# Redesigning a minibinder for an SDR_a5 protein

Our target is an atypical short chain dehydrogenase/reductase of the SDR_a5 family, from Bacteroidota.

Target: MQNILVIGANGTTGRLVSKILRDSSDFKPFAMIRKETQKPFFENQGIETRHGDLEGDFTSAFRGMDKVIFAAGSGGKGGDEKTIAVDQKGAIKAVEFAKANKLQKFVMLSSMGTDNPSKIEGLEQYLESKKTADDFLRESNVVYTIVQPGGLTDKKGTEKVELAHKLKKMGEISREDVAHTLLYALELERAKNTSFEVVSGNDELKQSIKNYK

Starting binder: MSGEDFYRLIRSEAAIDAVEDPELREEVRRAKREAKNKEEYGRRALRLLKESGAYEDWLRKIFPI

Structure prediction before any mutation:
């Protein structure tokens, strides 16, 4: 049983991945929460919590953890300043704390489009902040996976995708399937020290992660 | 951003359902039914969202983490 810190656990993707981890045989989730009022949601569902604020010092949330999923984001709320504070600076601090606490793996929920941040009008700062954090992680010597989904939807997951190091087209994917992707990134050897783009498609998700080119 | 690129973000009912205003949502659905191809639908949908002022709010729903 490995202990997994989930940063951004109260977000829609974070809640889904926390539940999937809770129901797994190999992983035990610990939801990082900022406010005490968030605690009952997780604990009433059998998910343990750790206190941490991305804009403060949250290194204590990492104690006793084996791996971490970073699924936090500002959602564009609070403008560019908040995006830089959360999606960029918060992610970089999380990588530094994971390294200092000798975590075995860091799984980053990133995005398609970080290689061309200006392509989608309105997302330039978001994608630049994600790119900055992704590049920091790649250079950190922490064992990592960077998951780069397309546009997110709330459709029921199918576990059927199109997945590659680089896709030639934009697409969309359910948050439920992103959550399954994050789970498999914790588990699969092929996912170590790599990044991949993922959208809804026709190929089985787990096999795609094992075999993508 | 081309019309086909935007089509790939707004082709599903779930992505269309992320449009909060029901009248605008129906206009987008009508554009999907009436468009001759992916490029035309994408261009029409993008125009509808931008001209109504809904584009940024919709974008934040499909690109938050």
């Amino acid at each position: 049983m490995q202990n997994i810190l989930v940063i951004g656990a109260n977000g829609t993707t974070g809640r889904l991945v926390s539940k999937i981890l809770r129901d797994s045989s190999d992983f035990k989730p610990f939801a990082m929460i900022r406010k005490e009022t968030q605690k009952p949601f997780f604990e009433n569902q059998g998910i343990e919590t750790r206190h941490g604020d991305l804009e403060g010092d949250f290194t204590s949330a990492f104690r006793g953890m084996d791996k971490v999923i970073f699924a936090a984001g500002s959602g564009g709320k609070g403008g560019d300043e908040k995006t830089i504070a959360v999606d960029q600076k918060g992610a970089i601090k999380a990588v530094e704390f994971a390294k200092a606490n000798k975590l075995q793996k860091f799984v980053m929920l990133s995005s398609m489009g970080t290689d061309n941040p200006s392509k989608i009008e309105g997302l330039e700062q978001y994608l630049e902040s994600k790119k900055t954090a992704d590049d920091f992680l790649r250079e950190s010597n922490v064992v990592y996976t960077i998951v780069q989904p397309g546009g997110l939807t709330d459709k029921k997951g199918t576990e059927k995708v199109e997945l590659a190091h680089k896709l030639k087209k934009m697409g969309e994917i359910s948050r439920e399937d992103v959550a399954h992707t994050l789970l498999y990134a914790l588990e699969l050897e092929r996912a170590k020290n790599t990044s991949f783009e993922v959208v809804s498609g026709n190929d089985e998700l787990k096999q795609s992660i094992k075999n993508y080119k | 951003m081309s019309g086909e690129d935007f089509y790939r973000l707004i082709r599903s009912e779930a992505a269309i359902d992320a449009v909060e205003d029901p009248e605008l949502r129906e206009e987008v659905r009508r554009a999907k039914r009436e468009a001759k191809n992916k490029e035309e639908y994408g261009r029409r949908a993008l125009r509808l969202l931008k001209e109504s002022g809904a584009y940024e709010d919709w974008l934040r729903k499909i690109f938050p983490i």

Every structure and binding effect here is computed, not measured.

## Helix 5 and its surroundings

Our model suggests that M1I+Y55A hinders recognition of the target. The binder's Met1 only grazes the target's Lys119, but Tyr55, in helix 5, rests on the target's Glu121 and hydrogen-bonds to its backbone. Alanine can do neither, a plausible cause, though the variant yields no reliable complex to inspect.

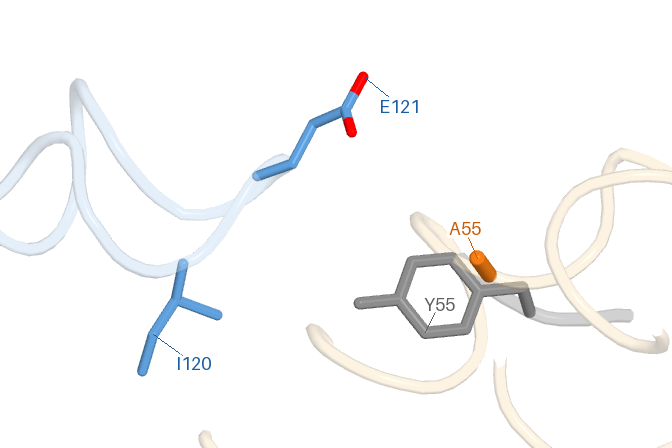
Y55A beside the target's Ile120 and Glu121, with the old side chain gray, the new one orange and target residues blue. Only one of the repeated predictions is pictured each time, with dashes for its possible hydrogen bonds; the discussion ignores those that don't recur across predictions.

After I65L, the binder is predicted to bind about as before. Its last residue still leans on the target's Tyr126 and now reaches Leu109 too. Either greasy shape seems acceptable, and the starting design remains the incumbent, our best so far.

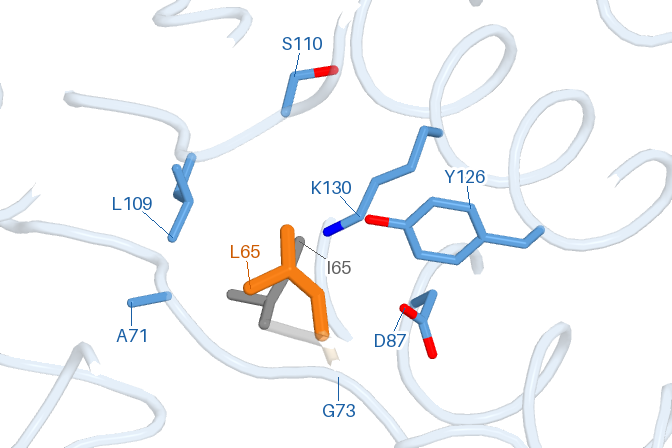
I65L with target residues including Leu109 and Tyr126.

What A14V+L59Y produces is weaker predicted binding. The binder's Ala14, in helix 2, sits against the target's Thr153 and Lys155, while Leu59, in helix 5, meets its Ile120, Gly122 and Leu123. Both replacements are bulkier, but with the docking uncertain, crowding is only a guess.

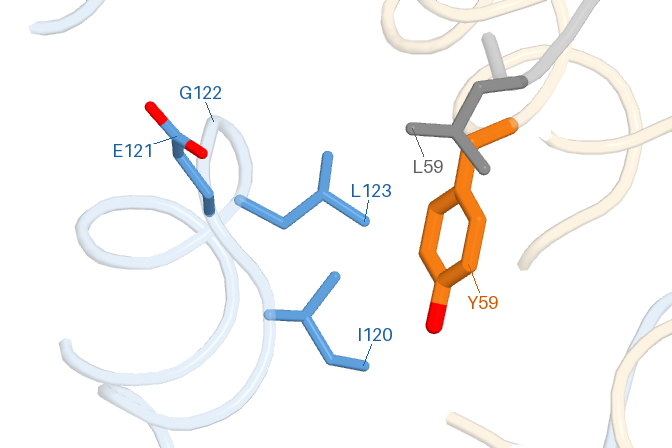
L59Y near the target's Ile120, Gly122 and Leu123.

Our model suggests that A14G+L59E severely hinders recognition, again without a dependable placement. Glycine can loosen a helix, and glutamate brings charge to a largely nonpolar patch. Either could contribute.

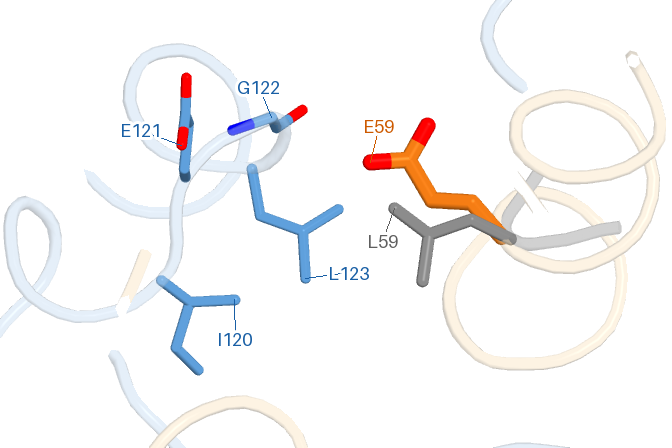
L59E beside target residues Ile120 through Leu123.

After S12A+I62R, the binder is expected to bind more loosely. Alanine lacks the hydroxyl with which Ser12, in a loop, can bond to the target's Glu172. Ile62 pairs backbones with the target's Leu152, and an arginine there might be repelled by its Arg175. No trustworthy complex emerges to settle it.

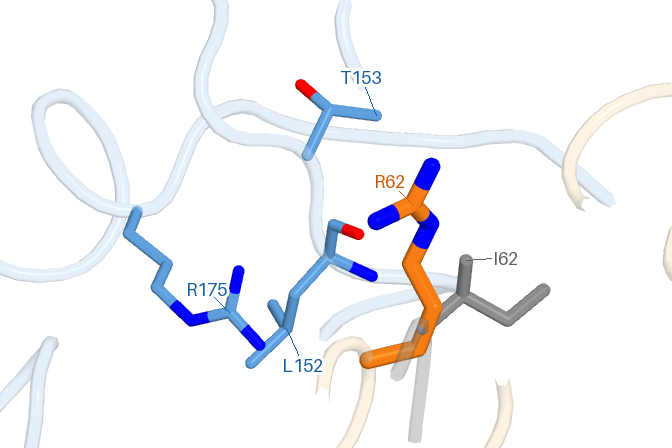
I62R with the target's Leu152, Thr153 and Arg175.

## The C-terminal end and the helix leading into it

What P64E produces is much tighter predicted binding. Proline, in the binder's tail loop, hardly meets the target. Glutamate lies against the target's Gly75 and makes a backbone hydrogen bond to Arg175. New backbone bonds also link the binder's Phe63 to the target's Tyr126, and its Arg11 and Ser12 to the target's Glu172. Removing proline's rigid ring may help the tail settle. This becomes the incumbent.

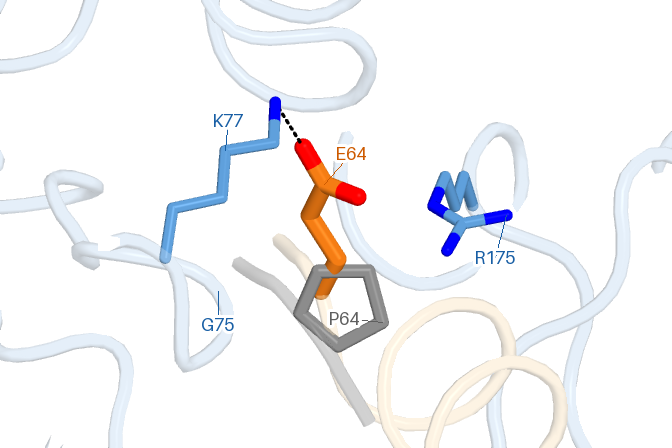
P64E with the target's Gly75, Lys77 and Arg175.

Our model suggests that Y55F greatly hinders recognition. We remove only a hydroxyl, yet the bond to the target's Glu121 backbone disappears and the ring almost loses touch with that residue. In this design, the hydroxyl appears to help seat the ring.

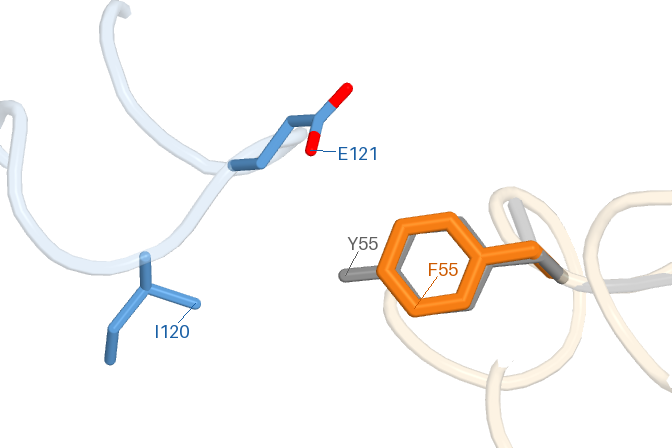
Y55F next to the target's Ile120 and Glu121.

After A14M+R60M, the binder is predicted to bind far more loosely. Met14 trades the target's Thr153 for Asp154, and Met60, in helix 5, extends from the target's Gly76 to Gly75 and Leu123. Meanwhile, the backbone bonds recently gained by the binder's Arg11, Ser12 and Phe63 vanish. Extra local packing may come at the cost of the overall fit.

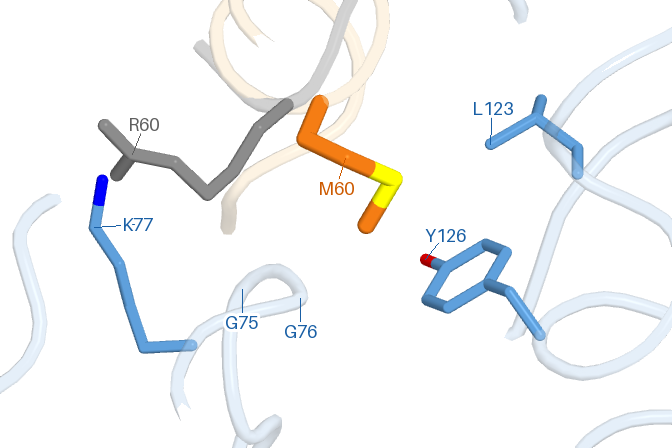
R60M with target residues including Gly75, Gly76 and Leu123.

What Y55R+I62F+I65M produces is much weaker predicted binding. In the incumbent, Ile65 hydrogen-bonds through its backbone to the target's Thr13 and nestles among Ala71, Ala72, Leu109 and Leu152. Replacing it along with Tyr55 and Ile62 disturbs three contact points, and the model cannot place the result with confidence, so we cannot assign blame.

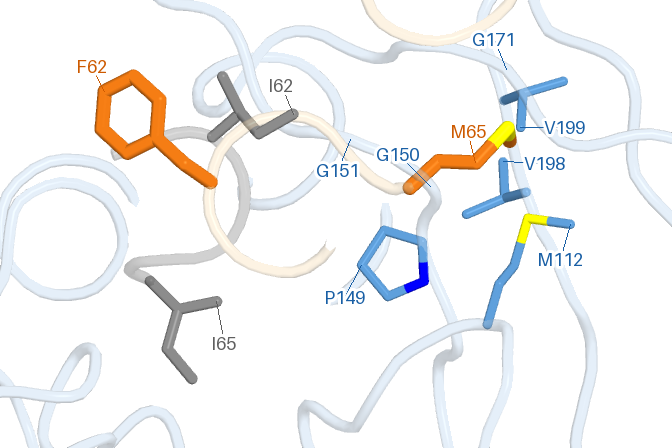
I65M+I62F laid onto the earlier design's pose, with target residues including Met112, Gly150 and Gly151.

## The Glu172 edge and helices 4 and 5

Our model suggests that R11Q+E56I enhances recognition. The binder's loop residue 11 keeps its backbone bond to the target's Glu172, which needs no particular side chain. In helix 5, Glu56 has no lasting contact, and isoleucine just brushes the target's Gly122. These contacts explain little, though shedding a negative charge near the target's Glu121 could help. We carry both changes forward.

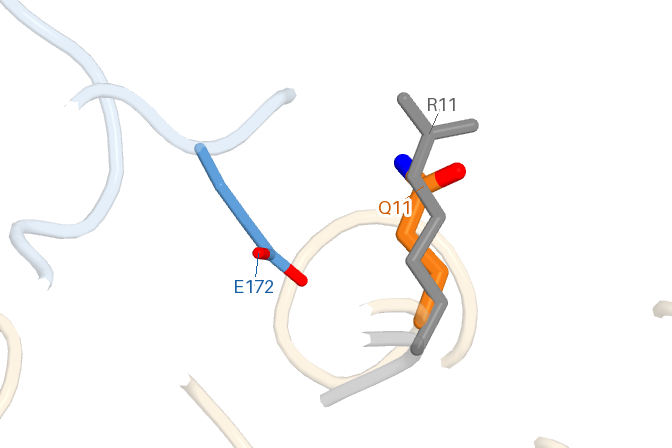
R11Q beside the target's Glu172.

After S52A+W58Y, the binder is expected to bind more tightly. Neither position, in helices 4 and 5 respectively, holds a steady contact before or after. The binder's Tyr55 even loses its bond to the target's Glu121, so that bond is apparently dispensable here, and Leu59 leaves the target's Ile120 and Gly122. Alanine favors helices more than serine does, but the contacts do not explain the gain. Both changes stay.

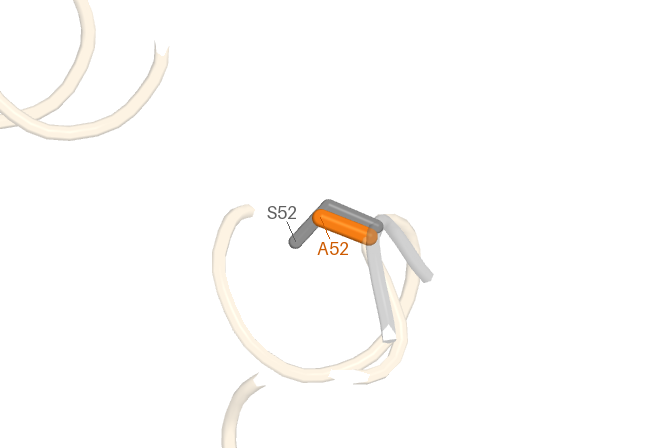
S52A, with no target residue close enough to be drawn.

What A15S+L46I+E64L produces is tighter predicted binding. Ser15, in helix 2, adds a hydrogen bond to the target's Glu172 that alanine's side chain cannot make. Position 46, in helix 4, remains outside the interface. Glu64, by now salt-bridged to the target's Lys77, gives up that pairing and its bond to Arg175, while leucine settles against Gly75 and Tyr126. The binder's Leu59 and Phe63 gain contact with the target's Ile120, although Ile65 lets go of the target's Thr13. The hydroxyl and the nonpolar packing are both plausible contributors, and all three changes enter the incumbent.

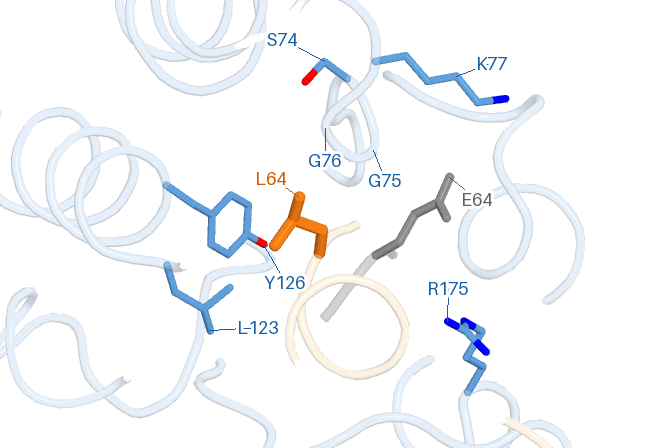
E64L with target residues including Gly75, Lys77, Tyr126 and Arg175.

## The front helices and the tail loop

Our model suggests that M1D+L64R strongly hinders recognition. The incumbent's Met1 rests on the target's Ile120, a contact aspartate drops. Arg64 forms a backbone bond to the target's Arg175 but abandons Tyr126 and brings positive charge near that arginine. The binder's Arg60 also loses a bond to the target's Gly122. Charges seem poor substitutes for these two nonpolar contacts, though we cannot separate their effects.

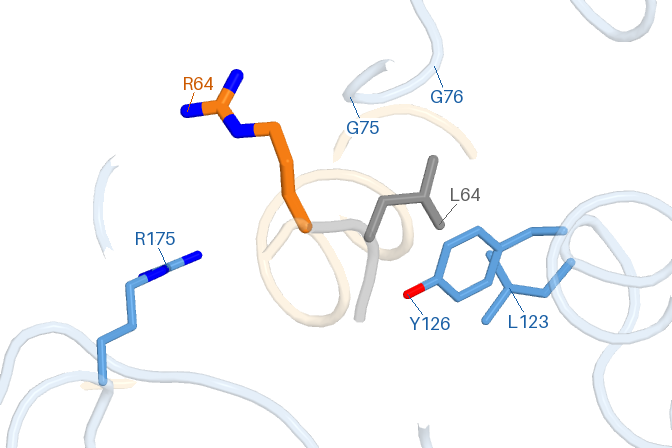
L64R with target residues including Gly75, Tyr126 and Arg175.

After S12Q+R60K, the binder is predicted to bind more loosely. Gln12 still bonds to the target's Glu172 and adds packing there, but the binder's Ala14 slips off the target's Thr153. Lys60 keeps contact with the target's Leu123 yet misses arginine's hydrogen bond to the Gly122 backbone. Even conservative swaps may upset the geometry.

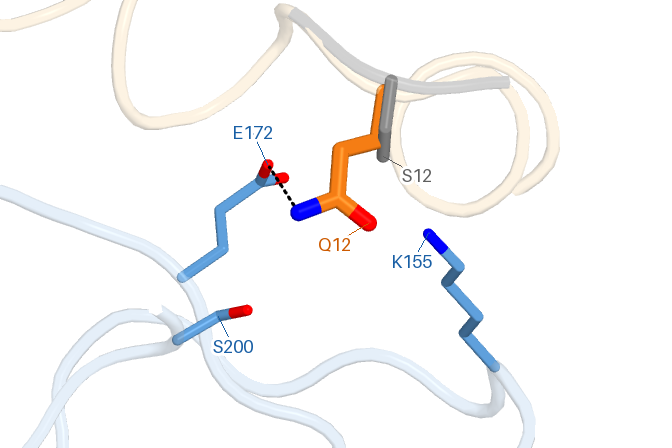
S12Q with the target's Lys155, Glu172 and Ser200.

What A14L+F63Y+L64M produces is far weaker predicted binding. Leu14 keeps the target's Lys155 but loses Thr153. At the end of helix 5, Phe63 lies among the target's Ile120, Leu123, Gly150, Gly151 and Met170, and tyrosine retains all but Met170. Met64 adds the target's Gly76 and Leu123, without rescuing the design. A hydroxyl in that nonpolar pocket and bulk at position 14 are both suspects.

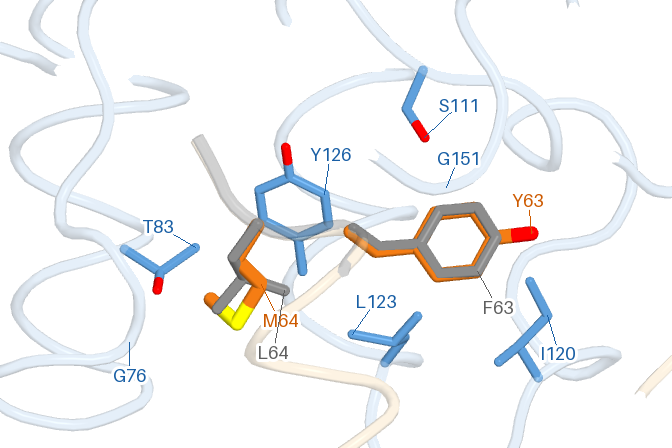
F63Y+L64M with target residues including Ile120, Leu123, Tyr126 and Gly151.

Our model suggests that L64W hinders recognition. Tryptophan keeps the target's Gly75 and gains a backbone bond to Arg175, but leaves Tyr126. The binder's Ile65 regains the target's Thr13, while Ile62 and Phe63 lose touch with the target's Gly151 and Gly150, respectively. The large ring probably shifts the tail out of its preferred seat.

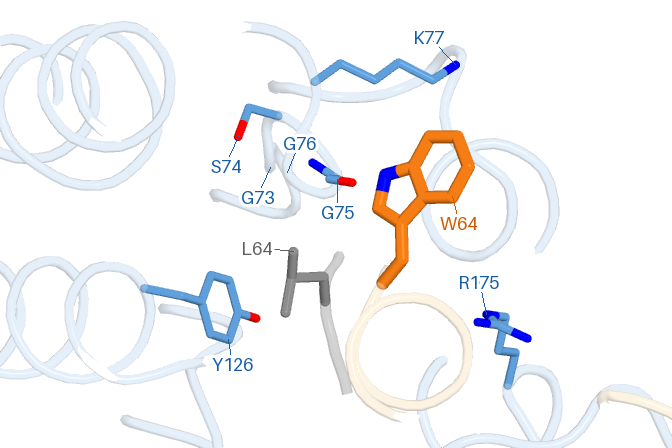
L64W with target residues including Gly75, Tyr126 and Arg175.

After D5Y+Q11N, the binder is expected to bind much more loosely. Asp5, in helix 1, touches the target's Met170, and tyrosine spreads onto Lys119 and Ile120 as well. Residue 11 only skims the target's Glu172 either way. Farther off, the binder's Arg60 loses the target's Gly122 and Leu123, and Ile62 loses its packing on Gly151, so the added bulk may displace helix 5.

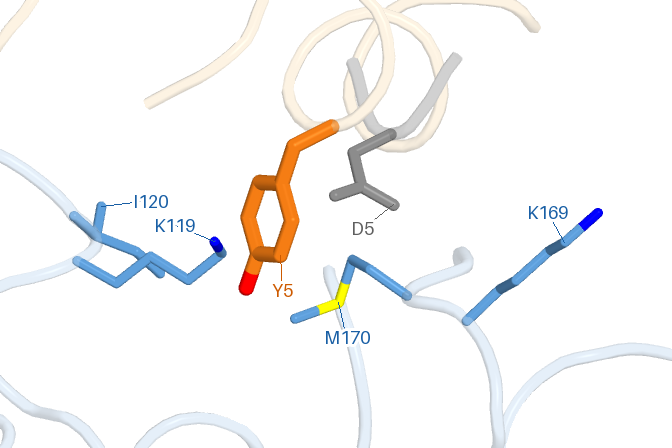
D5Y with the target's Lys119, Ile120, Lys169 and Met170.

## The whole interface

The best design overall is the incumbent established by A15S+L46I+E64L. Relative to the start, it carries R11Q+A15S+L46I+S52A+E56I+W58Y+P64L. Its modelled interface is confident, and it is predicted to bind far more tightly.

Final binder: MSGEDFYRLIQSEASIDAVEDPELREEVRRAKREAKNKEEYGRRAIRLLKEAGAYIDYLRKIFLI

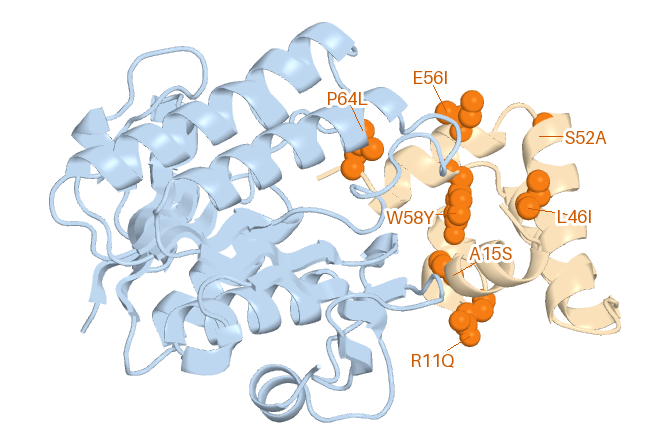
The final complex, with the target pale blue, the binder pale orange and side chains that differ from the start as orange spheres.

So what does this target want? The predictions favor a nonpolar end to the binder: Phe63 among the target's Ile120, Leu123 and Met170, with Leu59 and Ile62 alongside and an aliphatic residue at 65 reaching the target's Leu109. At 64, they prefer glutamate to proline, and leucine, against the target's Tyr126, to tryptophan.

Along the target's loop from Ile120 to Leu123, they favor tyrosine at 55, even though its hydrogen bond does not persist. The best design also keeps Met1, Ile56 and Arg60 on that loop, with Lys50 salt-bridged to the target's Glu121. At the other edge, it offers small hydroxyls, Ser12 and Ser15, to the target's Glu172. Alanine appears safest at 14, though its replacements always come with other changes.

The predictions argue against proline or tryptophan at 64 and phenylalanine at 55. More tentatively, they discourage charge at 1, 59 or 62, arginine at 64, and bulk at 5 or 14. Above all, they favor side chains that fit without unseating the rest of the interface.